Client: What is the target?

Consultant: Bacterial L-fucose mutarotase, which interconverts the sugar's alpha and beta forms.

Client: Here is its sequence: MPRLYYALDLRDDPAAIAEYEDWHRPGVVWPEVVASIRAAGIEDMEIFRTGNRLVMMVQVPDGYDAGSRRAADADNPRVQAWEGLMDRYQQRLPWARPGEKWVPMRGIFSLKEALAGSGTTPRSGGADG

And the starting minibinder: SIRELIRLLRQYRRTERLIRRLLRRARRDGDEERARMFSQLLRPNRRDMRDVRREIRRAARQES

Backbone model:
């Protein structure tokens, strides 16, 4: 069950950060947004903050297609309204590509892979056993 | 199910409370654009709450 990680910034303004967190509290985040995440087949999602930097973990099934989710969200007016609201709080990373908000993070170390003795990939899955 | 509808209603209530707080703050600050935006979010949220309440009443009658 792969985990994908993304980064994004908030505007470095304590009031904006507090409002952003308020929108994401359990039972406050819009039900239509939660429903769209589930409809995409996403198994879990968590967002973490330090300062104005966010990290999002998305746990997905094998064969997950982010492009299909993006297309479905583009056609969902409630999701688009949510994205527009979130834009007021968010600040793009300098290296984000055009149209990109959440920027994918590259894995650079895996303890499982290090312990498996694979050494050739950063993912667990070495066949030493 | 009635449990899922009640959970959904609670979510809309929490969202309404946040929208109202932000709307009050925007009005205090004289921020007309933000006030308009939050007011526009409030209406569909309230409509959805009414729809969920109706569904709960319908489901409750069918079980009695």
């Amino acid at each position: 069950m792969p985990r994908l990680y993304y980064a994004l910034d908030l505007r470095d303004d304590p009031a904006a950060i507090a409002e952003y967190e308020d929108w994401h509290r359990p039972g406050v985040v819009w039900p239509e947004v939660v429903a769209s995440i589930r409809a995409a087949g996403i198994e879990d999602m968590e967002i973490f903050r330090t300062g104005n930097r966010l990290v999002m973990m998305v746990q997905v099934p094998d064969g997950y297609d982010a492009g299909s989710r993006r297309a479905a969200d583009a056609d969902n007016p409630r999701v688009q309204a949510w994205e527009g609201l979130m834009d007021r709080y968010q600040q793009r990373l300098p290296w984000a590509r055009p149209g990109e908000k959440w920027v994918p993070m590259r894995g650079i170390f895996s303890l499982k892979e290090a312990l498996a003795g694979s050494g050739t990939t950063p993912r667990s899955g070495g066949a030493d056993g | 199910s009635i449990r899922e509808l009640i959970r959904l209603l609670r979510q809309y209530r929490r969202t309404e409370r946040l929208i109202r707080r932000l709307l009050r703050r925007a009005r205090r600050d004289g921020d007309e654009e933000r006030a308009r935006m939050f007011s526009q979010l409030l209406r569909p949220n309230r409509r959805d709450m009414r729809d969920v309440r109706r569904e709960i009443r319908r489901a409750a009658r069918q079980e009695s």

Where is the site?

Consultant: Two binder helices lie against target residues from Glu19 to Glu32, including a loop, and a helical stretch from Arg78 to Tyr89. All structures and binding changes here are computed, not measured. Each round mutates the reference, the best binder so far.

Client: We begin with M37F/L41Y. Met37 touches target Leu85 and Arg88; Leu41 touches Trp23, Trp30 and Leu85. Would the variant be preferred?

Consultant: Yes, it is predicted to bind better and becomes the reference. Phe37 keeps methionine's partners. Tyr41 trades target Trp23 for Ala81 and hydrogen-bonds to Leu85's backbone. The rings probably cover this patch more fully, though neither earns individual credit.

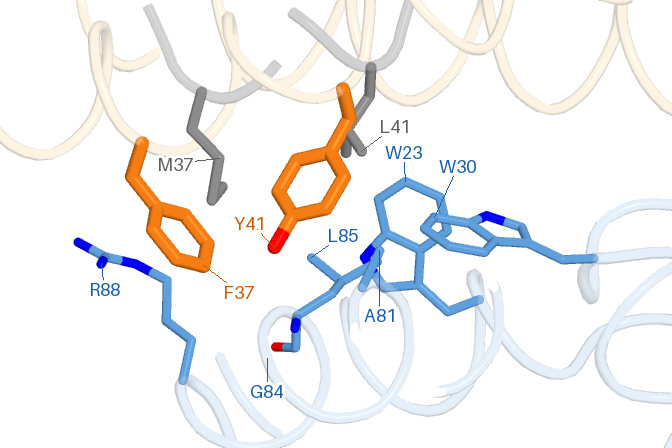
M37F/L41Y near target Trp30, Leu85 and Arg88, with old side chains gray, new ones orange and target residues blue. In every panel, a dashed line is a polar contact in that particular model; the text goes by what most predictions agree on, which may be fewer bonds.

Client: In L8N/I19V/R25E/F38I, the original residues contact, respectively, target Pro31, Trp23, Glu19, and Leu85 with Arg88. Is binding preserved, improved or reduced?

Consultant: Greatly reduced, by prediction, with no reliable placement. Glu25 may repel its former salt-bridge partner, target Glu19, while the other mutations weaken nonpolar packing.

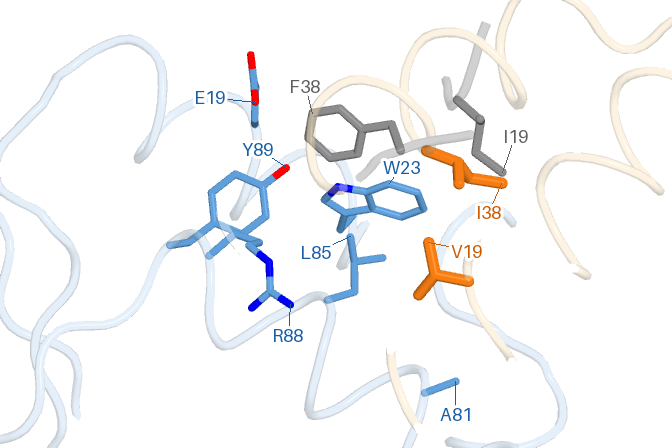
I19V and F38I near target Trp23, Leu85 and Arg88.

Client: Take I19V/Y41L. Ile19 meets target Trp23; Tyr41 meets Trp30, Ala81 and Leu85. More or less avid?

Consultant: Less, the prediction suggests. Val19 still reaches target Trp23, but Leu41 retains only Trp30, and binder Thr15 loses its hydrogen bond. Either mutation could be responsible.

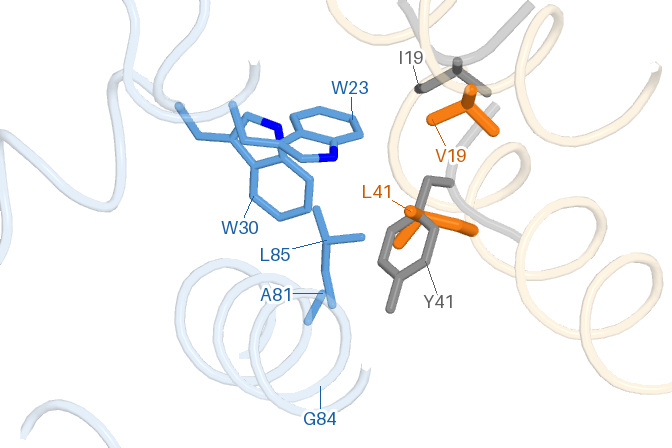
I19V/Y41L near target Trp23, Trp30 and Leu85.

Client: Y12F/L22P/F37L/Y41V changes both new rings, plus Tyr12, on target Pro31 and Glu32, and Leu22, on Glu19 and Trp23. Is it preferred?

Consultant: No, the reference is predicted to bind far better. No dependable complex emerges. Proline may disrupt the first helix, and smaller side chains may leave gaps.

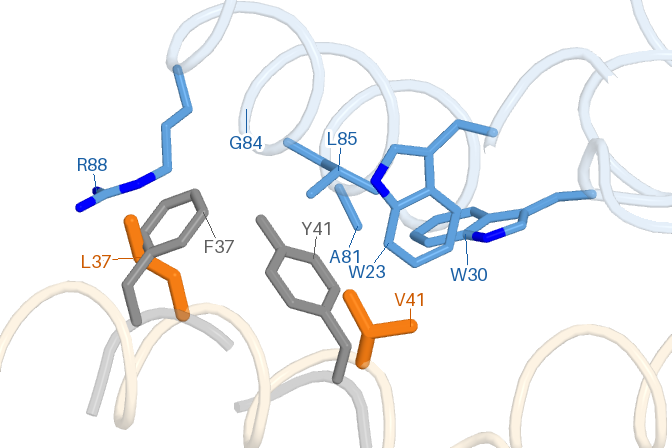
F37L and Y41V, overlaid on the reference pose, near target Trp30, Leu85 and Arg88.

Client: Thr15 hydrogen-bonds to the backbone of target Val28. What does T15I do to binding?

Consultant: It greatly improves predicted binding, giving a new reference. Ile15 nestles against target Val28 and Trp30, although binder Ile19 slips off Trp23. Filling this nonpolar spot apparently outweighs the lost hydrogen bond.

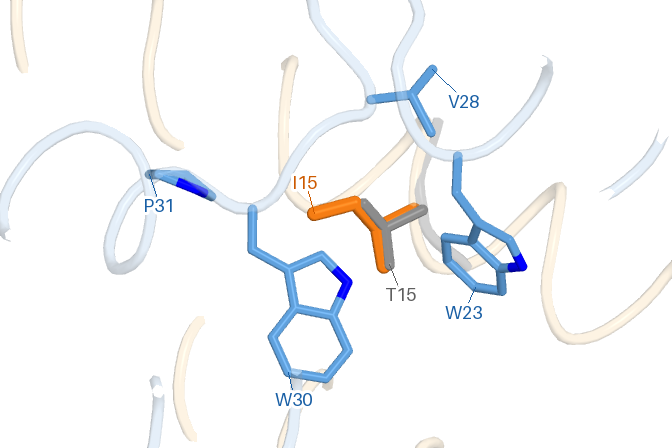
T15I near target Val28 and Trp30.

Client: With L18I/F37T, Leu18 starts on target Asp22 and Trp23, and Phe37 on Leu85 and Arg88. More or less avid?

Consultant: Much less, computationally, with no trustworthy pose. Both replacements branch near the backbone and may fit poorly, and threonine offers little nonpolar surface.

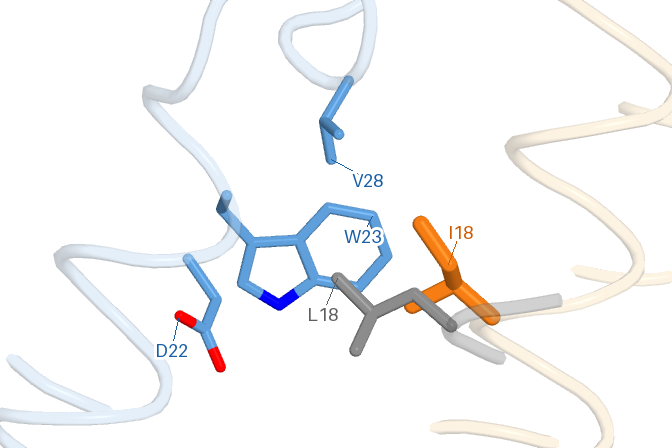
L18I near target Asp22, Trp23 and Val28.

Client: Consider I6R/Q11S/L22I/R25K. Ile6 has no steady partner, Gln11 touches target Gly27 and Pro31, Leu22 touches Glu19 and Trp23, and Arg25 pairs with Glu19. Would it be preferred?

Consultant: Yes, it is expected to bind better, and all four carry forward. Ser11 hydrogen-bonds to target Gly27's backbone, Ile22 keeps leucine's partners, and binder Phe38 regains Trp23. Arg6 and Lys25 make no lasting contact. Serine may suit the loop, but its contribution isn't isolated.

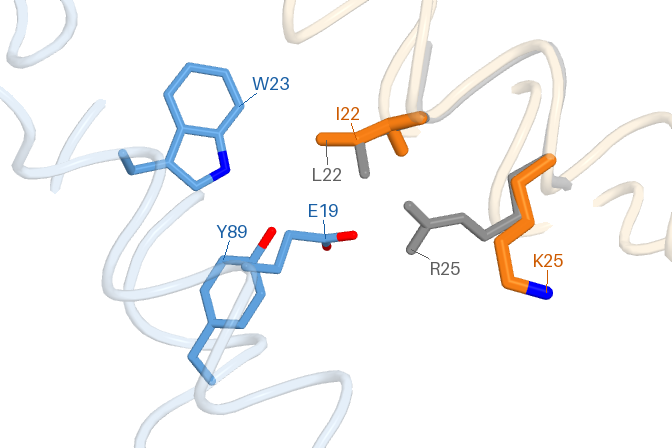
L22I and R25K near target Glu19 and Trp23.

Client: Next is L18G/R21K/I22H/E33D. Leu18 and Ile22 lean on target Trp23, while Arg21 and Glu33 form salt bridges with Asp22 and Arg88. How does binding change?

Consultant: Predicted binding falls sharply. Lys21 and His22 keep the main contacts, but Gly18 scarcely reaches target Trp23, and the shorter Asp33 loses Arg88. Glycine probably leaves a hole and loosens the helix.

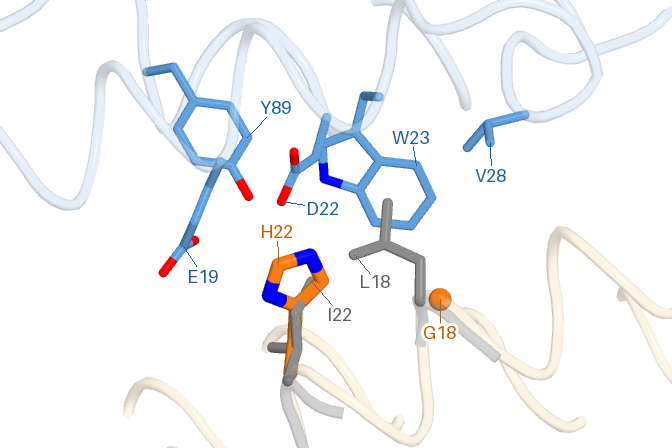
L18G and I22H near target Glu19, Asp22 and Trp23.

Client: S11L/L18S/F38Y/Y41R replaces Ser11 on target Gly27, Leu18 on Asp22 and Trp23, Phe38 on Trp23, Leu85 and Arg88, and Tyr41 on Trp30 and Leu85. More or less avid?

Consultant: Far less, it seems from the prediction, which finds no convincing arrangement. Polar Ser18 and charged Arg41 plausibly suit the tryptophans poorly.

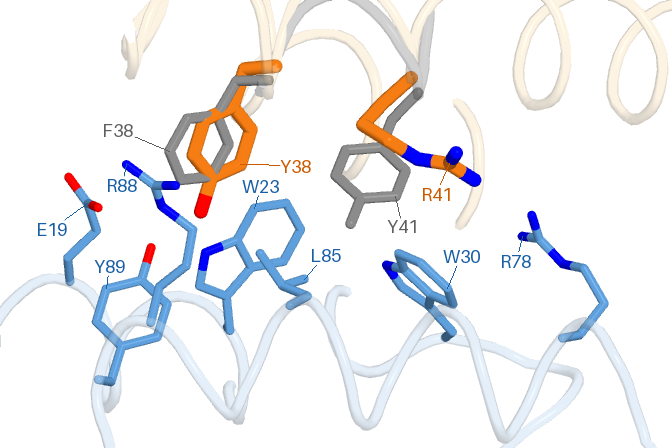
F38Y and Y41R, superimposed on the reference pose, near target Trp23, Trp30 and Leu85.

Client: What about R14M/I15M/F37I/D48N? Arg14 touches target Gly27 and Val28, Ile15 touches Val28 and Trp30, Phe37 covers Leu85 and Arg88, and Asp48 pairs with Arg78. Is it preferred?

Consultant: No, predictions strongly favor the reference. Both methionines keep their contacts, but Ile37 loses target Leu85, and salt bridges to Arg78 and Arg88 disappear. Those losses are the likelier causes.

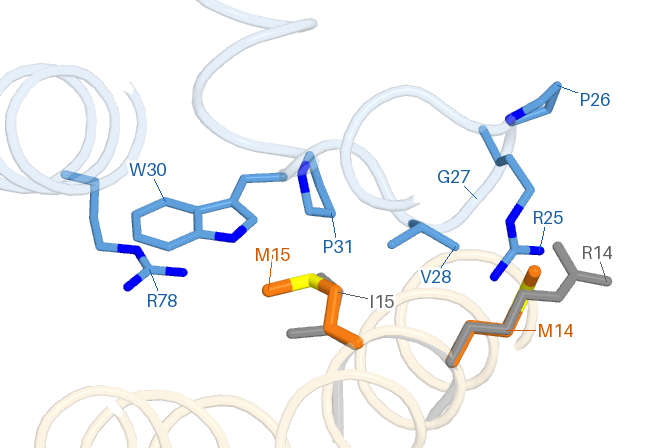
R14M and I15M near target Gly27, Val28 and Trp30.

Client: Pro44 only grazes target Arg78. Does P44D preserve, improve or reduce binding?

Consultant: It greatly reduces modelled binding. Asp44 forms no steady contact, and binder Arg14 and Phe38 each lose one. That hardly explains so large a drop; perhaps proline shapes the second helix.

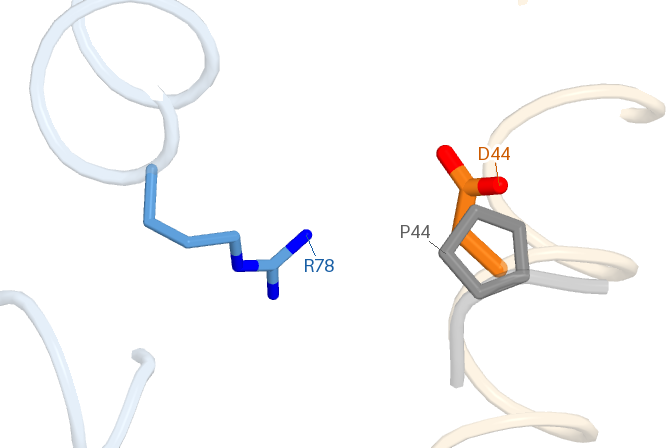
P44D near target Arg78.

Client: In Y12F/R21N/R34N/F37E, Tyr12, Arg21 and Arg34 make polar contacts with target Glu32, Asp22 and Glu19, and Phe37 rests on Leu85 and Arg88. More or less avid?

Consultant: Much less, as modelled. All three polar contacts vanish. Asn34 and Glu37 engage target Arg88, but binder Glu33 loses it, and position 37 leaves Leu85. The new pairings apparently cannot compensate.

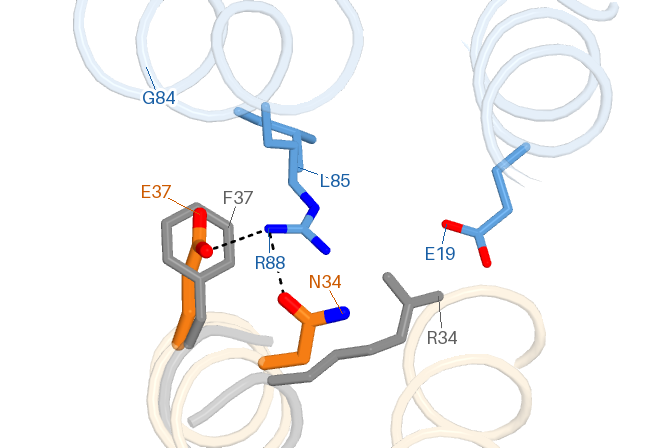
R34N and F37E near target Glu19, Leu85 and Arg88.

Client: F38Y/Y41L alters Phe38, on target Trp23, Leu85 and Arg88, and Tyr41, on Trp30 and Leu85. Would it be preferred?

Consultant: No; neither is predicted to bind better, so the reference stays. Tyr38 adds a hydrogen bond to target Tyr89, while Leu41 keeps only Trp30. Leucine seems tolerable here, so the earlier I19V/Y41L decline may reflect valine or the different background.

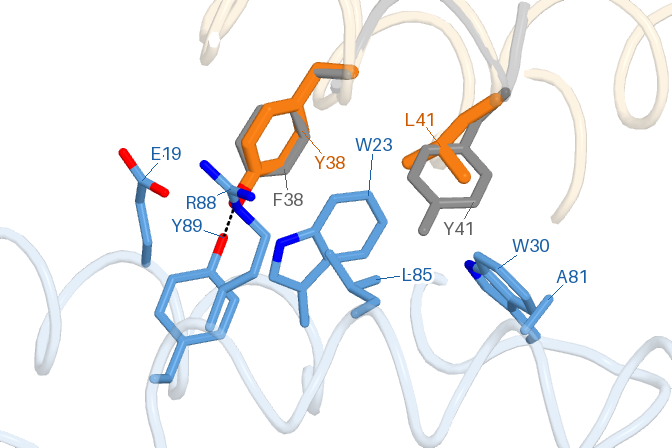
F38Y/Y41L near target Trp23, Trp30 and Tyr89.

Client: For I15H/I19T/F37L/D48E, Ile15 sits on target Val28 and Trp30, Ile19 brushes Trp23, Phe37 covers Leu85 and Arg88, and Asp48 pairs with Arg78. What happens to binding?

Consultant: It is predicted to drop steeply, with no credible pose. Histidine may be too polar for isoleucine's niche, though any of the four could contribute.

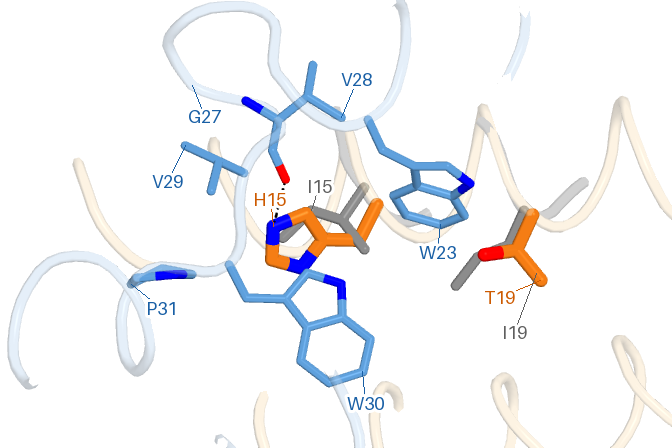
I15H and I19T near target Trp23, Val28 and Trp30.

Client: And F38Y alone, changing the ring against target Trp23, Leu85 and Arg88? More or less avid?

Consultant: Apparently neither; computed binding looks unchanged, and we keep Phe38. Tyr38 hydrogen-bonds to target Glu19 and Tyr89 but leaves Arg88. The new bonds may merely replace bonds to water.

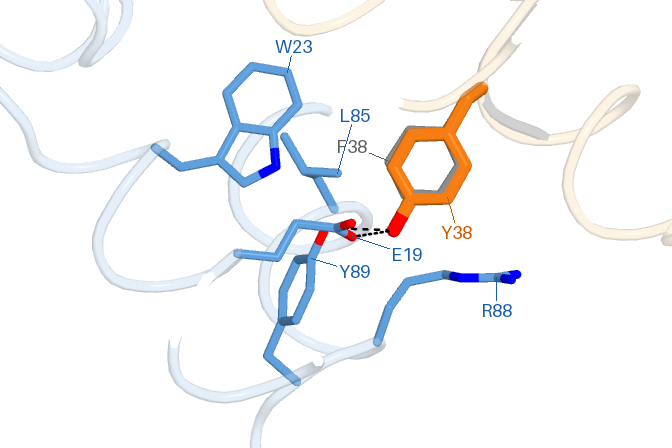
F38Y near target Glu19, Trp23 and Tyr89.

Client: S11Y/R34Y replaces Ser11, bonded to target Gly27, and Arg34, paired with Glu19. Is it preferred?

Consultant: No, the reference is expected to bind far better. Tyr34 hydrogen-bonds to target Glu19 without the charge pairing. Tyr11 reaches Trp30 and Pro31, while binder Leu8 and Tyr12 lose Pro31, and Tyr12 loses Glu32. The bulky ring may displace its neighbors.

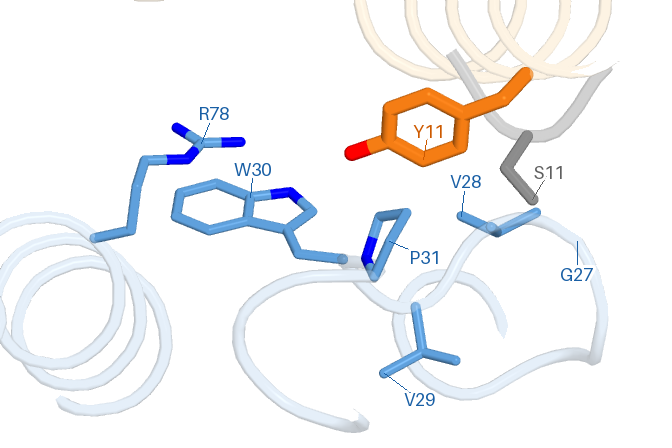
S11Y near target Gly27, Trp30 and Pro31.

Client: Which design is best overall?

Consultant: The one carrying I6R/Q11S/T15I/L22I/R25K/M37F/L41Y, predicted to bind far better than the start: SIRELRRLLRSYRRIERLIRRILRKARRDGDEERARFFSQYLRPNRRDMRDVRREIRRAARQES

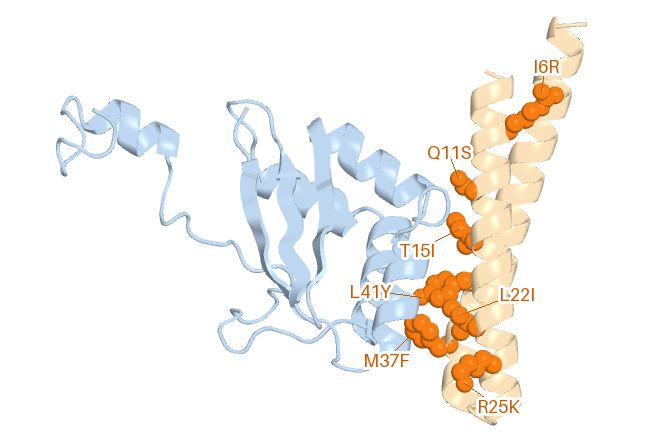
The final complex, with the target pale blue, the binder pale orange and mutated side chains as orange spheres.

Client: So what does this target want?

Consultant: The predictions favor a nonpolar core. The clearest evidence is for binder Ile15 against target Val28 and Trp30. Other preferences rest mostly on combined mutations: Leu18 and Ile22 on target Trp23, Phe37 on Leu85 and Arg88, either phenylalanine or tyrosine at 38, and tyrosine or leucine at 41 on Trp30.

Around that core, they favor a small residue at 11, Leu8 and Tyr12 on target Pro31, and binder Arg21, Glu33, Arg34 and Asp48 opposite target Asp22, Arg88, Glu19 and Arg78, respectively. They discourage shrinking or charging the core, putting proline or glycine into the first helix's binding face, and replacing Pro44 with aspartate.